Scientist: A phenylalanine sits among glutamates on a helical face of our target, NH(3)-dependent NAD(+) synthetase.

The target sequence is: MASKVALPVGELVPRFKEEQVFIIEAFLIHCLRESGRKGVVLGLSGGVDSALVAKLCADALGPQRVLAVAMPDGRGGKDLKDAKKFAKLLGIDLRIIGISPIVTSVEKRLLAFQADQVARGNLRARARMIVLYFIANTEGRIVMGTGNKSELLTGYFTLHGDGAADFLPIGDLYKTQVREMARYLALLPEIVEKVPTAGLWPGQTDEGELGISYDELDRILLGIELQLDPEAIAQKGGVPLDHVTYVQKLVASSIHKRKMPLIPKVGARTIGLDWRA

The starting 65-residue minibinder is: GKLTREEEYAYRRAMRQRVRRFIIEFLRKNDGTINDEIYEKMREEIREILKEFRKEFRELEEEEE

The two are predicted to dock like this:
């Protein structure tokens, strides 16, 4: 037998490293320079992901080049108050654009269709995407998305909604790493420790909808990234095997959300497959 | 002695400023072009800068004791 490598229980945990901050900042500087655009625009929800992206952009590019957009559906509440406080702290411009009129206009035109809660939530995410891209196009800005690696791998985002962005600065960080980086950068505790939510309907939480905590999820996802067998993931991550299997299904079933639309190969070179051969 | 919370923030700010100066110059020297090889070189140099800065900071801390 090849030597047995004992994998300690609970060590399969994504770790924050200081250089990740600087590598992301270098990426942001490069992206803006290459684009020739005058700045960036992002949705600021009052949650930790958008706050971290806003902080990274402000630190890398200067606060004058960052436009934050808060997009409440109805009255803003605590999340809007947190977003306002955070934007002021960073010294970045904040625009508040309610999306209720957009959502209502679409719903009124489509009354014949029986939308469930997910479809209604996706409408809100896509309305926000429309607002961000209109501003970006009008003001010569790059849309910075706020999706993290945990969301990307599980497909926990709205395709062409909050998943639509020009760049995803924190897309290679798991949710738990996002929180650690936010603590390292001394973001407001009320934002860092907030229960994760997509804010698509009242009472919605990420972990409630995903059916698993981010702590367990990220351990499993790291094991998948490292190409470990499911049993090794369960042992090393200290998680039940059926949770590993569940997460594997989420990752497999959402692969289409992580790629360009699939294009059937009928020519010599196919975009998104072998164009660069 | 121990550093106050404010002194730790000042230390981290100084470190980030030094790394930012490096990033700007590094990107300028490479015509702003970034690929995997250039990113790996940049990451390696950032790690060295962080190591050097932590060593300098530790030496200053010892001198003030």
């Amino acid at each position: 037998m090849a030597s047995k490598v004992a994998l300690p229980v609970g060590e399969l945990v994504p770790r924050f490293k200081e250089e990740q901050v600087f590598i992301i900042e270098a990426f942001l500087i490069h992206c803006l320079r290459e684009s020739g655009r005058k700045g960036v625009v992002l949705g600021l929800s009052g949650g930790v992901d958008s706050a971290l992206v806003a902080k990274l952009c402000a630190d890398a590019l200067g606060p004058q080049r960052v436009l934050a957009v808060a997009m409440p559906d109805g009255r803003g509440g605590k999340d809007l108050k947190d977003a306002k406080k955070f934007a002021k702290l960073l010294g970045i411009d904040l625009r508040i654009i309610g999306i209720s009129p957009i959502v209502t206009s679409v719903e009124k035109r489509l009354l014949a269709f029986q939308a469930d809660q997910v479809a209604r939530g996706n409408l809100r995410a896509r309305a926000r995407m429309i607002v961000l891209y209109f501003i970006a196009n009008t003001e010569g800005r790059i849309v910075m998305g706020t999706g993290n690696k945990s969301e990307l791998l599980t497909g926990y985002f709205t395709l062409h909604g909050d998943g639509a962005a020009d760049f995803l600065p924190i897309g290679d960080l798991y949710k738990t790493q996002v929180r650690e980086m936010a603590r390292y950068l001394a973001l407001l505790p009320e934002i860092v420790e907030k229960v994760p939510t997509a804010g698509l309907w009242p009472g919605q939480t990420d972990e409630g909808e995903l059916g698993i905590s981010y702590d367990e999820l990220d351990r499993i996802l790291l094991g998948i990234e490292l190409q470990l067998d499911p049993e090794a993931i369960a042992q090393k991550g200290g998680v039940p095997l059926d949770h590993v299997t569940y997460v594997q299904k989420l990752v497999a079933s959402s692969i289409h959300k992580r790629k360009m639309p699939l294009i059937p190969k009928v020519g010599a070179r196919t975009i998104g497959l072998d164009w660069r051969a | 002695g121990k550093l106050t919370r404010e002194e730790e923030y000042a230390y981290r700010r100084a470190m980030r400023q030094r790394v930012r100066r490096f990033i700007i110059e590094f990107l300028r020297k490479n015509d702003g072009t970034i690929n995997d090889e250039i990113y790996e070189k940049m990451r390696e140099e950032i790690r060295e800068i962080l190591k050097e800065f932590r060593k300098e900071f530790r030496e200053l801390e010892e001198e003030e004791e």

How should I read the mutants?

Colleague: Every structure and outcome here is a computational estimate, with nothing measured. Mutations are always in the binder, and each mutant is compared with the parent, the best design so far.

Scientist: Take I23Q+L27I+Y39H+R43Q, with two mutations in each helix. What do the old residues touch, and is this worth adopting?

Colleague: The starting design has no reliable pose, so its contacts are unknown. And no, predicted binding declines. The mutant cannot be placed reliably either, leaving the loss unexplained.

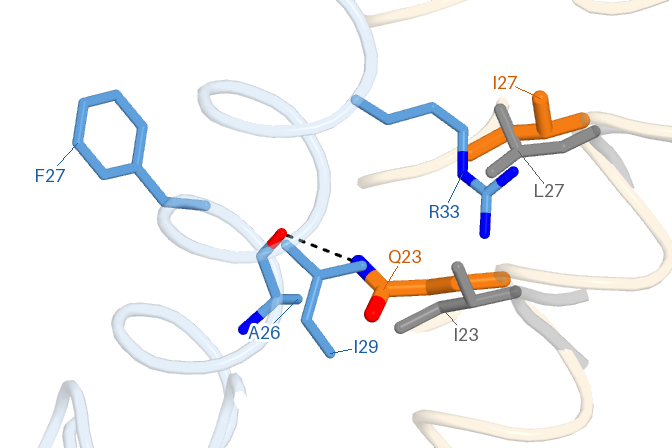
I23Q+L27I near target A26, F27, I29 and R33, with the old binder laid onto the new pose, old side chains gray, new ones orange and target residues blue. These views use one predicted model apiece and draw its polar contacts as dashes; the description keeps to bonds found in a majority of the models.

Scientist: Does R12K+R16K+I23K+L50F, putting lysines in helix 1 and an aromatic ring in helix 2, disrupt association?

Colleague: Yes, modelled association weakens. With the pose still uncertain, no contact can be blamed.

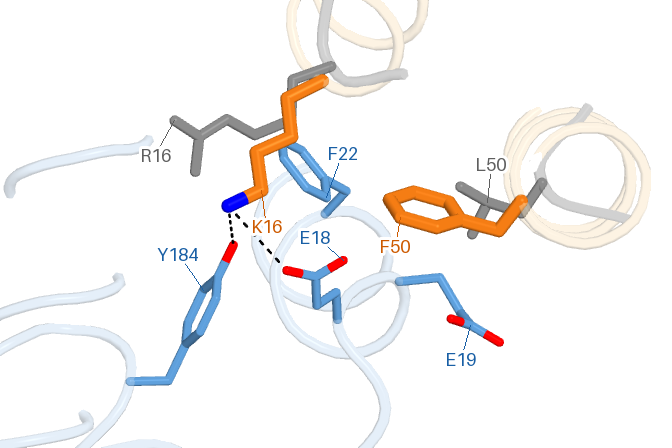
L50F+R16K near target E18, E19, F22 and Y184, with the old binder laid onto the new pose.

Scientist: R12F+R20N+L27V+L50F removes two arginines and shortens a leucine in helix 1, alongside that same ring in helix 2. Would binding suffer?

Colleague: Yes, it is predicted to. Losing positive charge near an acidic surface might matter, but there is no trustworthy pose to support that.

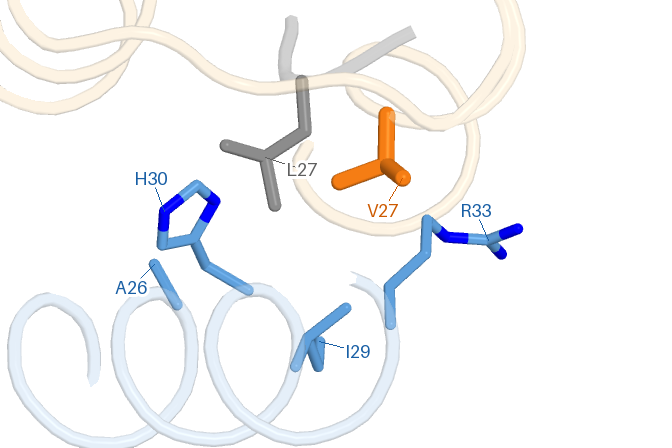
L27V with target A26, I29, H30 and R33.

Scientist: Imagine only Y39R, trading a helix 2 aromatic for a positive charge. How would affinity compare?

Colleague: Predicted affinity is roughly unchanged, and the placement remains unresolved. The starting design stays the parent.

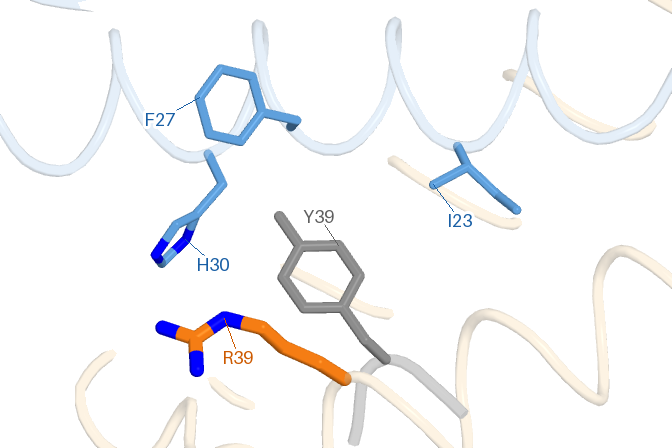
Y39R with target I23, F27 and H30.

Scientist: Would V19I, adding one carbon to a helix 1 side chain, be worth keeping?

Colleague: Yes, predicted binding improves, and this becomes the parent. A credible pose emerges, with binder I19 against that phenylalanine, target F22. Isoleucine keeps valine's branched, nonpolar character but reaches farther, which probably lets it meet the ring.

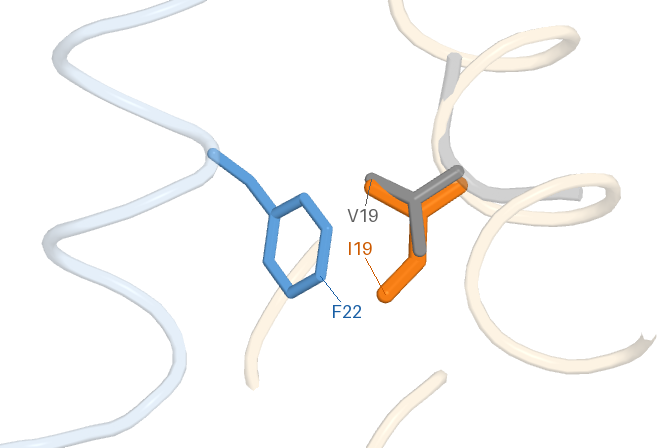
V19I with target F22.

Scientist: In this parent's helix 2, Y39 rests on target I23, while E62 makes no lasting contact. Does Y39W+E62K disrupt association?

Colleague: No, computed association is much stronger, and both mutations carry forward. Binder W39 lies against target A26, F27 and H30. Elsewhere, binder R12 gains a salt bridge to target E18, and binder L50 meets target F22. The broad indole plausibly covers the surface around the small alanine better than tyrosine does. Binder K62 has no steady partner, so tryptophan is the likelier cause, though the two are not separated.

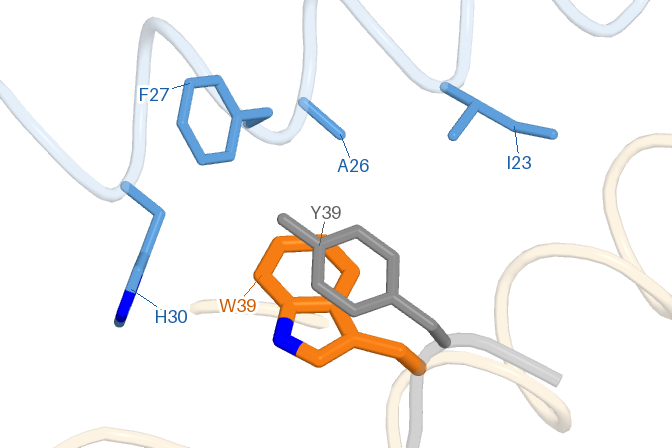
Y39W with target I23, A26, F27 and H30.

Scientist: In helix 1, binder R12 now pairs with target E18, and binder I23 touches target F22 and A26. Would binding suffer with R12K+I23V?

Colleague: Yes, it is expected to. Binder K12 holds no steady contact, V23 keeps only target A26, and binder I46 loses target I23. Lysine may lack arginine's reach despite sharing its charge, but the shorter valine could also contribute.

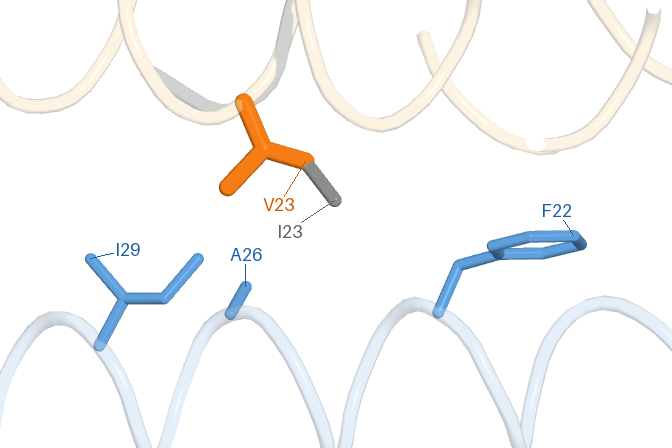
I23V with target F22, A26 and I29.

Scientist: Imagine R16M+K29E+I34M+R43E. What do those positions touch, and how would affinity compare?

Colleague: In helix 1, binder R16 lies on target F22 and forms salt bridges with target E25 and D59, while K29 has no stable partner. The binder's loop residue I34 touches target H30, and its helix 2 residue R43 touches target I23. Predicted affinity is comparable, so the parent stays.

Binder M16 contacts target F22 and Y184, M34 and E43 keep their predecessors' partners, and E29 remains free. Binder R20 trades a backbone hydrogen bond with target D59 for a salt bridge, binder R12 leaves target E18 for Y184, and binder I46 loses target I23. The gains and losses may cancel.

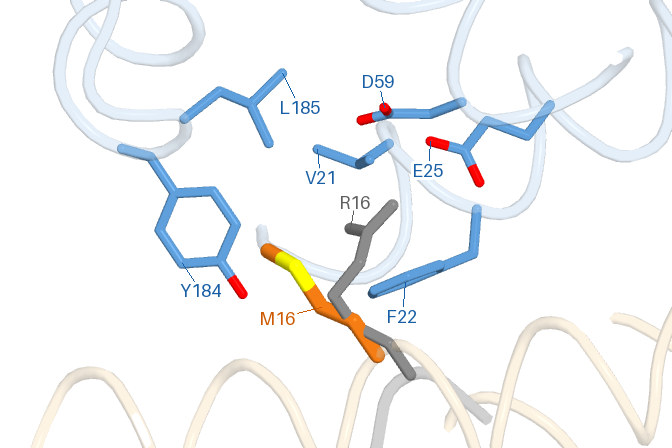
R16M with target V21, F22, E25, D59, Y184 and L185.

Scientist: Would R43L alone be worth adopting, replacing the arginine that leans on target I23?

Colleague: No, predicted binding declines sharply. Binder L43 still touches target I23, but binder R16 loses its salt bridges, binder I23 moves from target F22 to I29, and binder R12 gains target Y184. The branched leucine may shift how the helices sit. Positive charge seems dispensable here, since glutamate is tolerated in the previous combination. That mutant also lacks the R16 bridges, so the contacts do not fully explain this drop.

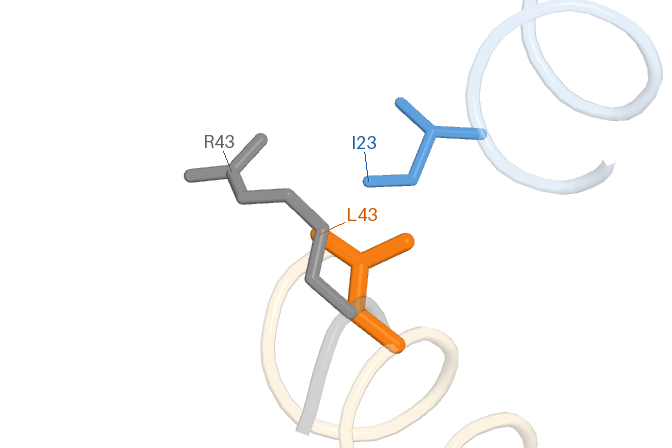
R43L with target I23.

Scientist: Does R12D+I23L+I46T+L50F disrupt association, and what does it replace?

Colleague: Binder R12 pairs with target E18, and binder I23 touches target F22 and A26. In helix 2, I46 covers target E19, F22 and I23, and L50 covers target E18, E19 and F22. Yes, modelled association is severely disrupted, and no reliable pose remains. Aspartate may repel target E18, threonine offers less nonpolar surface, and phenylalanine may crowd the site, but their effects cannot be separated.

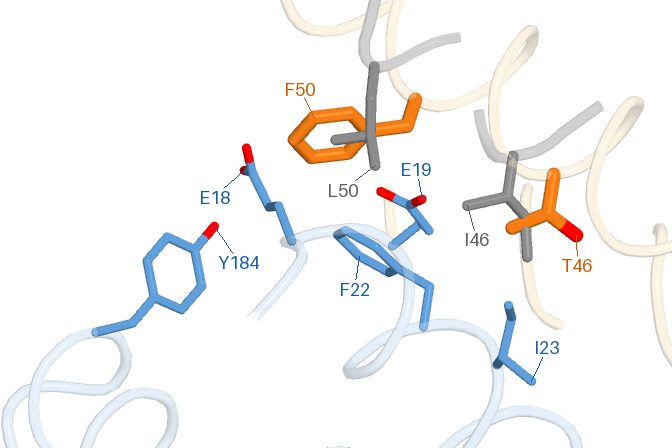
L50F+I46T with target E18, E19, F22, I23 and Y184.

Scientist: Would binding suffer with just L50R, changing the leucine that lies against target E18, E19 and F22?

Colleague: Yes, predicted binding suffers greatly, and the binder can no longer be placed with confidence. Although the nearby glutamates could attract arginine, this spot probably needs a compact nonpolar group against their carbon stems and the aromatic ring.

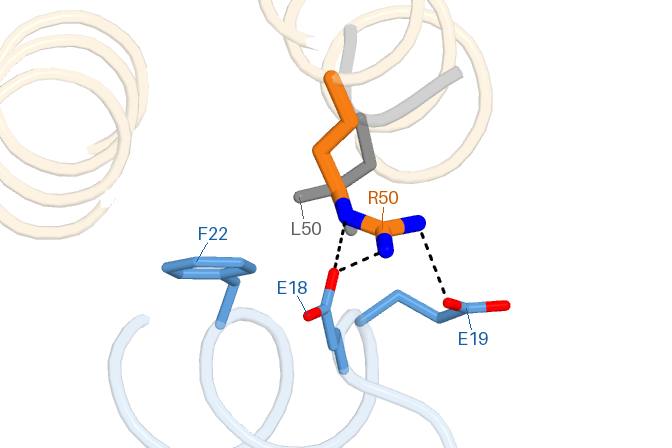
L50R with target E18, E19 and F22.

Scientist: Picture I19V+I23T+L27V+R28K, all in helix 1. Binder I19 touches target F22, binder I23 touches target F22 and A26, L27 meets target I29 and H30, and R28 grazes target R33. How would affinity compare?

Colleague: Predicted affinity is far lower. Binder V19 still reaches target F22, T23 meets target A26 and I29, V27 meets target H30 and R33, and K28 only brushes target R33. In helix 2, I46 loses target E19 and L50 loses target E18. Shrinking three nonpolar side chains together probably loosens the fit, and one change undoes the helpful V19I.

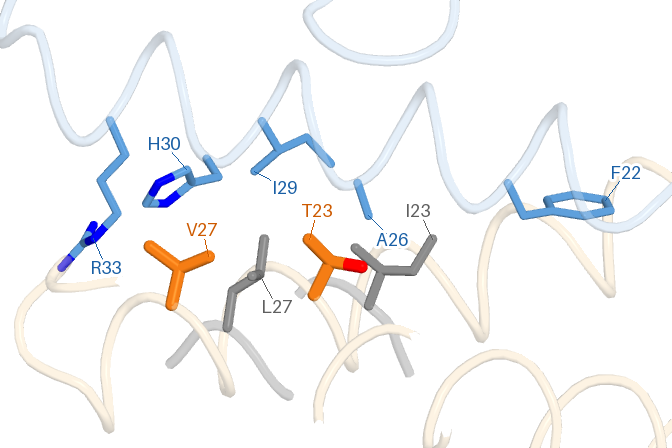
L27V+I23T with target F22, A26, I29, H30 and R33.

Scientist: Binder G1, at the chain's tip, has no regular contact, while R43 rests on target I23. Is G1S+R43L worth keeping?

Colleague: No, computed binding falls steeply, and the pose becomes uncertain. R43L does comparable harm alone, so it is the likely cause.

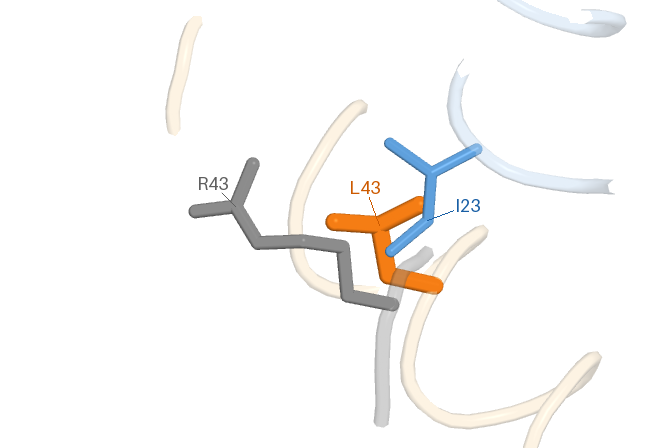
R43L with target I23.

Scientist: Does R16M+I23V+I24R+I34M disrupt association? Remind me of the parent's contacts.

Colleague: In helix 1, binder R16 touches target F22 and bridges to target E25 and D59, binder I23 touches target F22 and A26, and I24 has no consistent partner. The binder's loop residue I34 touches target H30. No, association is predicted to improve, making this the parent.

Binder R24 lies along target I29 and hydrogen bonds to the backbone of target A60. Binder M16, V23 and M34 retain target F22, A26 and H30, respectively. Binder R20 gains target F22 and swaps its backbone hydrogen bond with target D59 for a salt bridge. Binder R12 moves from target E18 to Y184, and L27 loses target H30.

The other three mutations appear earlier in mutants that bring no gain, which points to I24R without isolating it. Arginine may suit this edge because its stem can cover a nonpolar residue while its tip reaches a backbone carbonyl.

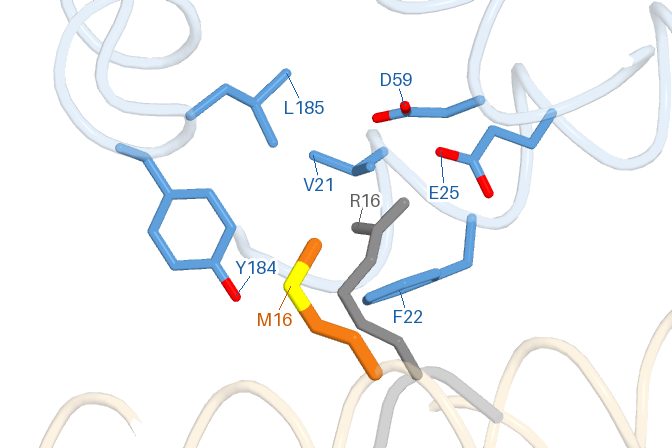
R16M with target V21, F22, E25, D59, Y184 and L185.

Scientist: Which design is best overall?

Colleague: That one, carrying R16M+V19I+I23V+I24R+I34M+Y39W+E62K. Its predicted binding is far better than the starting design's, and its interface is modelled with confidence.

Its sequence is: GKLTREEEYAYRRAMMQRIRRFVREFLRKNDGTMNDEIWEKMREEIREILKEFRKEFRELEKEEE

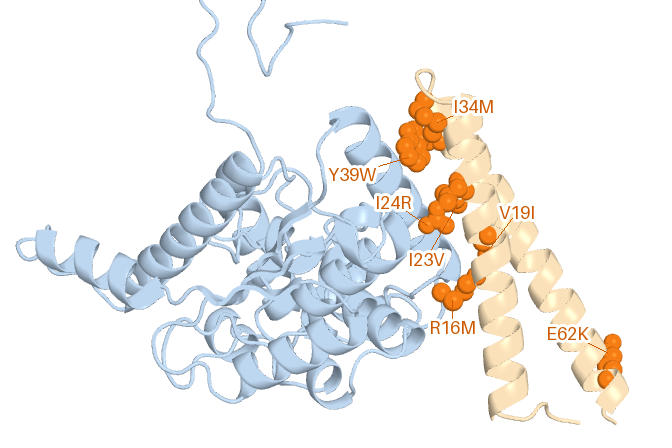
The final complex, with the target pale blue, the binder pale orange and side chains that differ from the start as orange spheres.

Scientist: So what does this target want from a binder?

Colleague: The predictions favor a nonpolar center. Target F22 is surrounded by binder M16, I19, I46 and the stem of R20, with isoleucine preferred over valine at 19. A large aromatic at binder 39 covers target A26, F27 and H30, and binder V23, L27, M34 and M42 extend that patch.

Around it, they favor arginines. Binder R20 pairs with target E25 and D59, R47 with target E19, and R54 with target E18, while binder R12 and R24 reach the backbones of target Y184 and A60. Those roles rest on modelled contacts, since no single mutation tests them.

The clearest things to avoid are arginine at binder 50, where leucine is favored, and leucine at binder 43, where arginine is. Replacing binder R12, placing phenylalanine at 50 or shrinking several central side chains together also looks unfavorable, though only combined mutations support those warnings.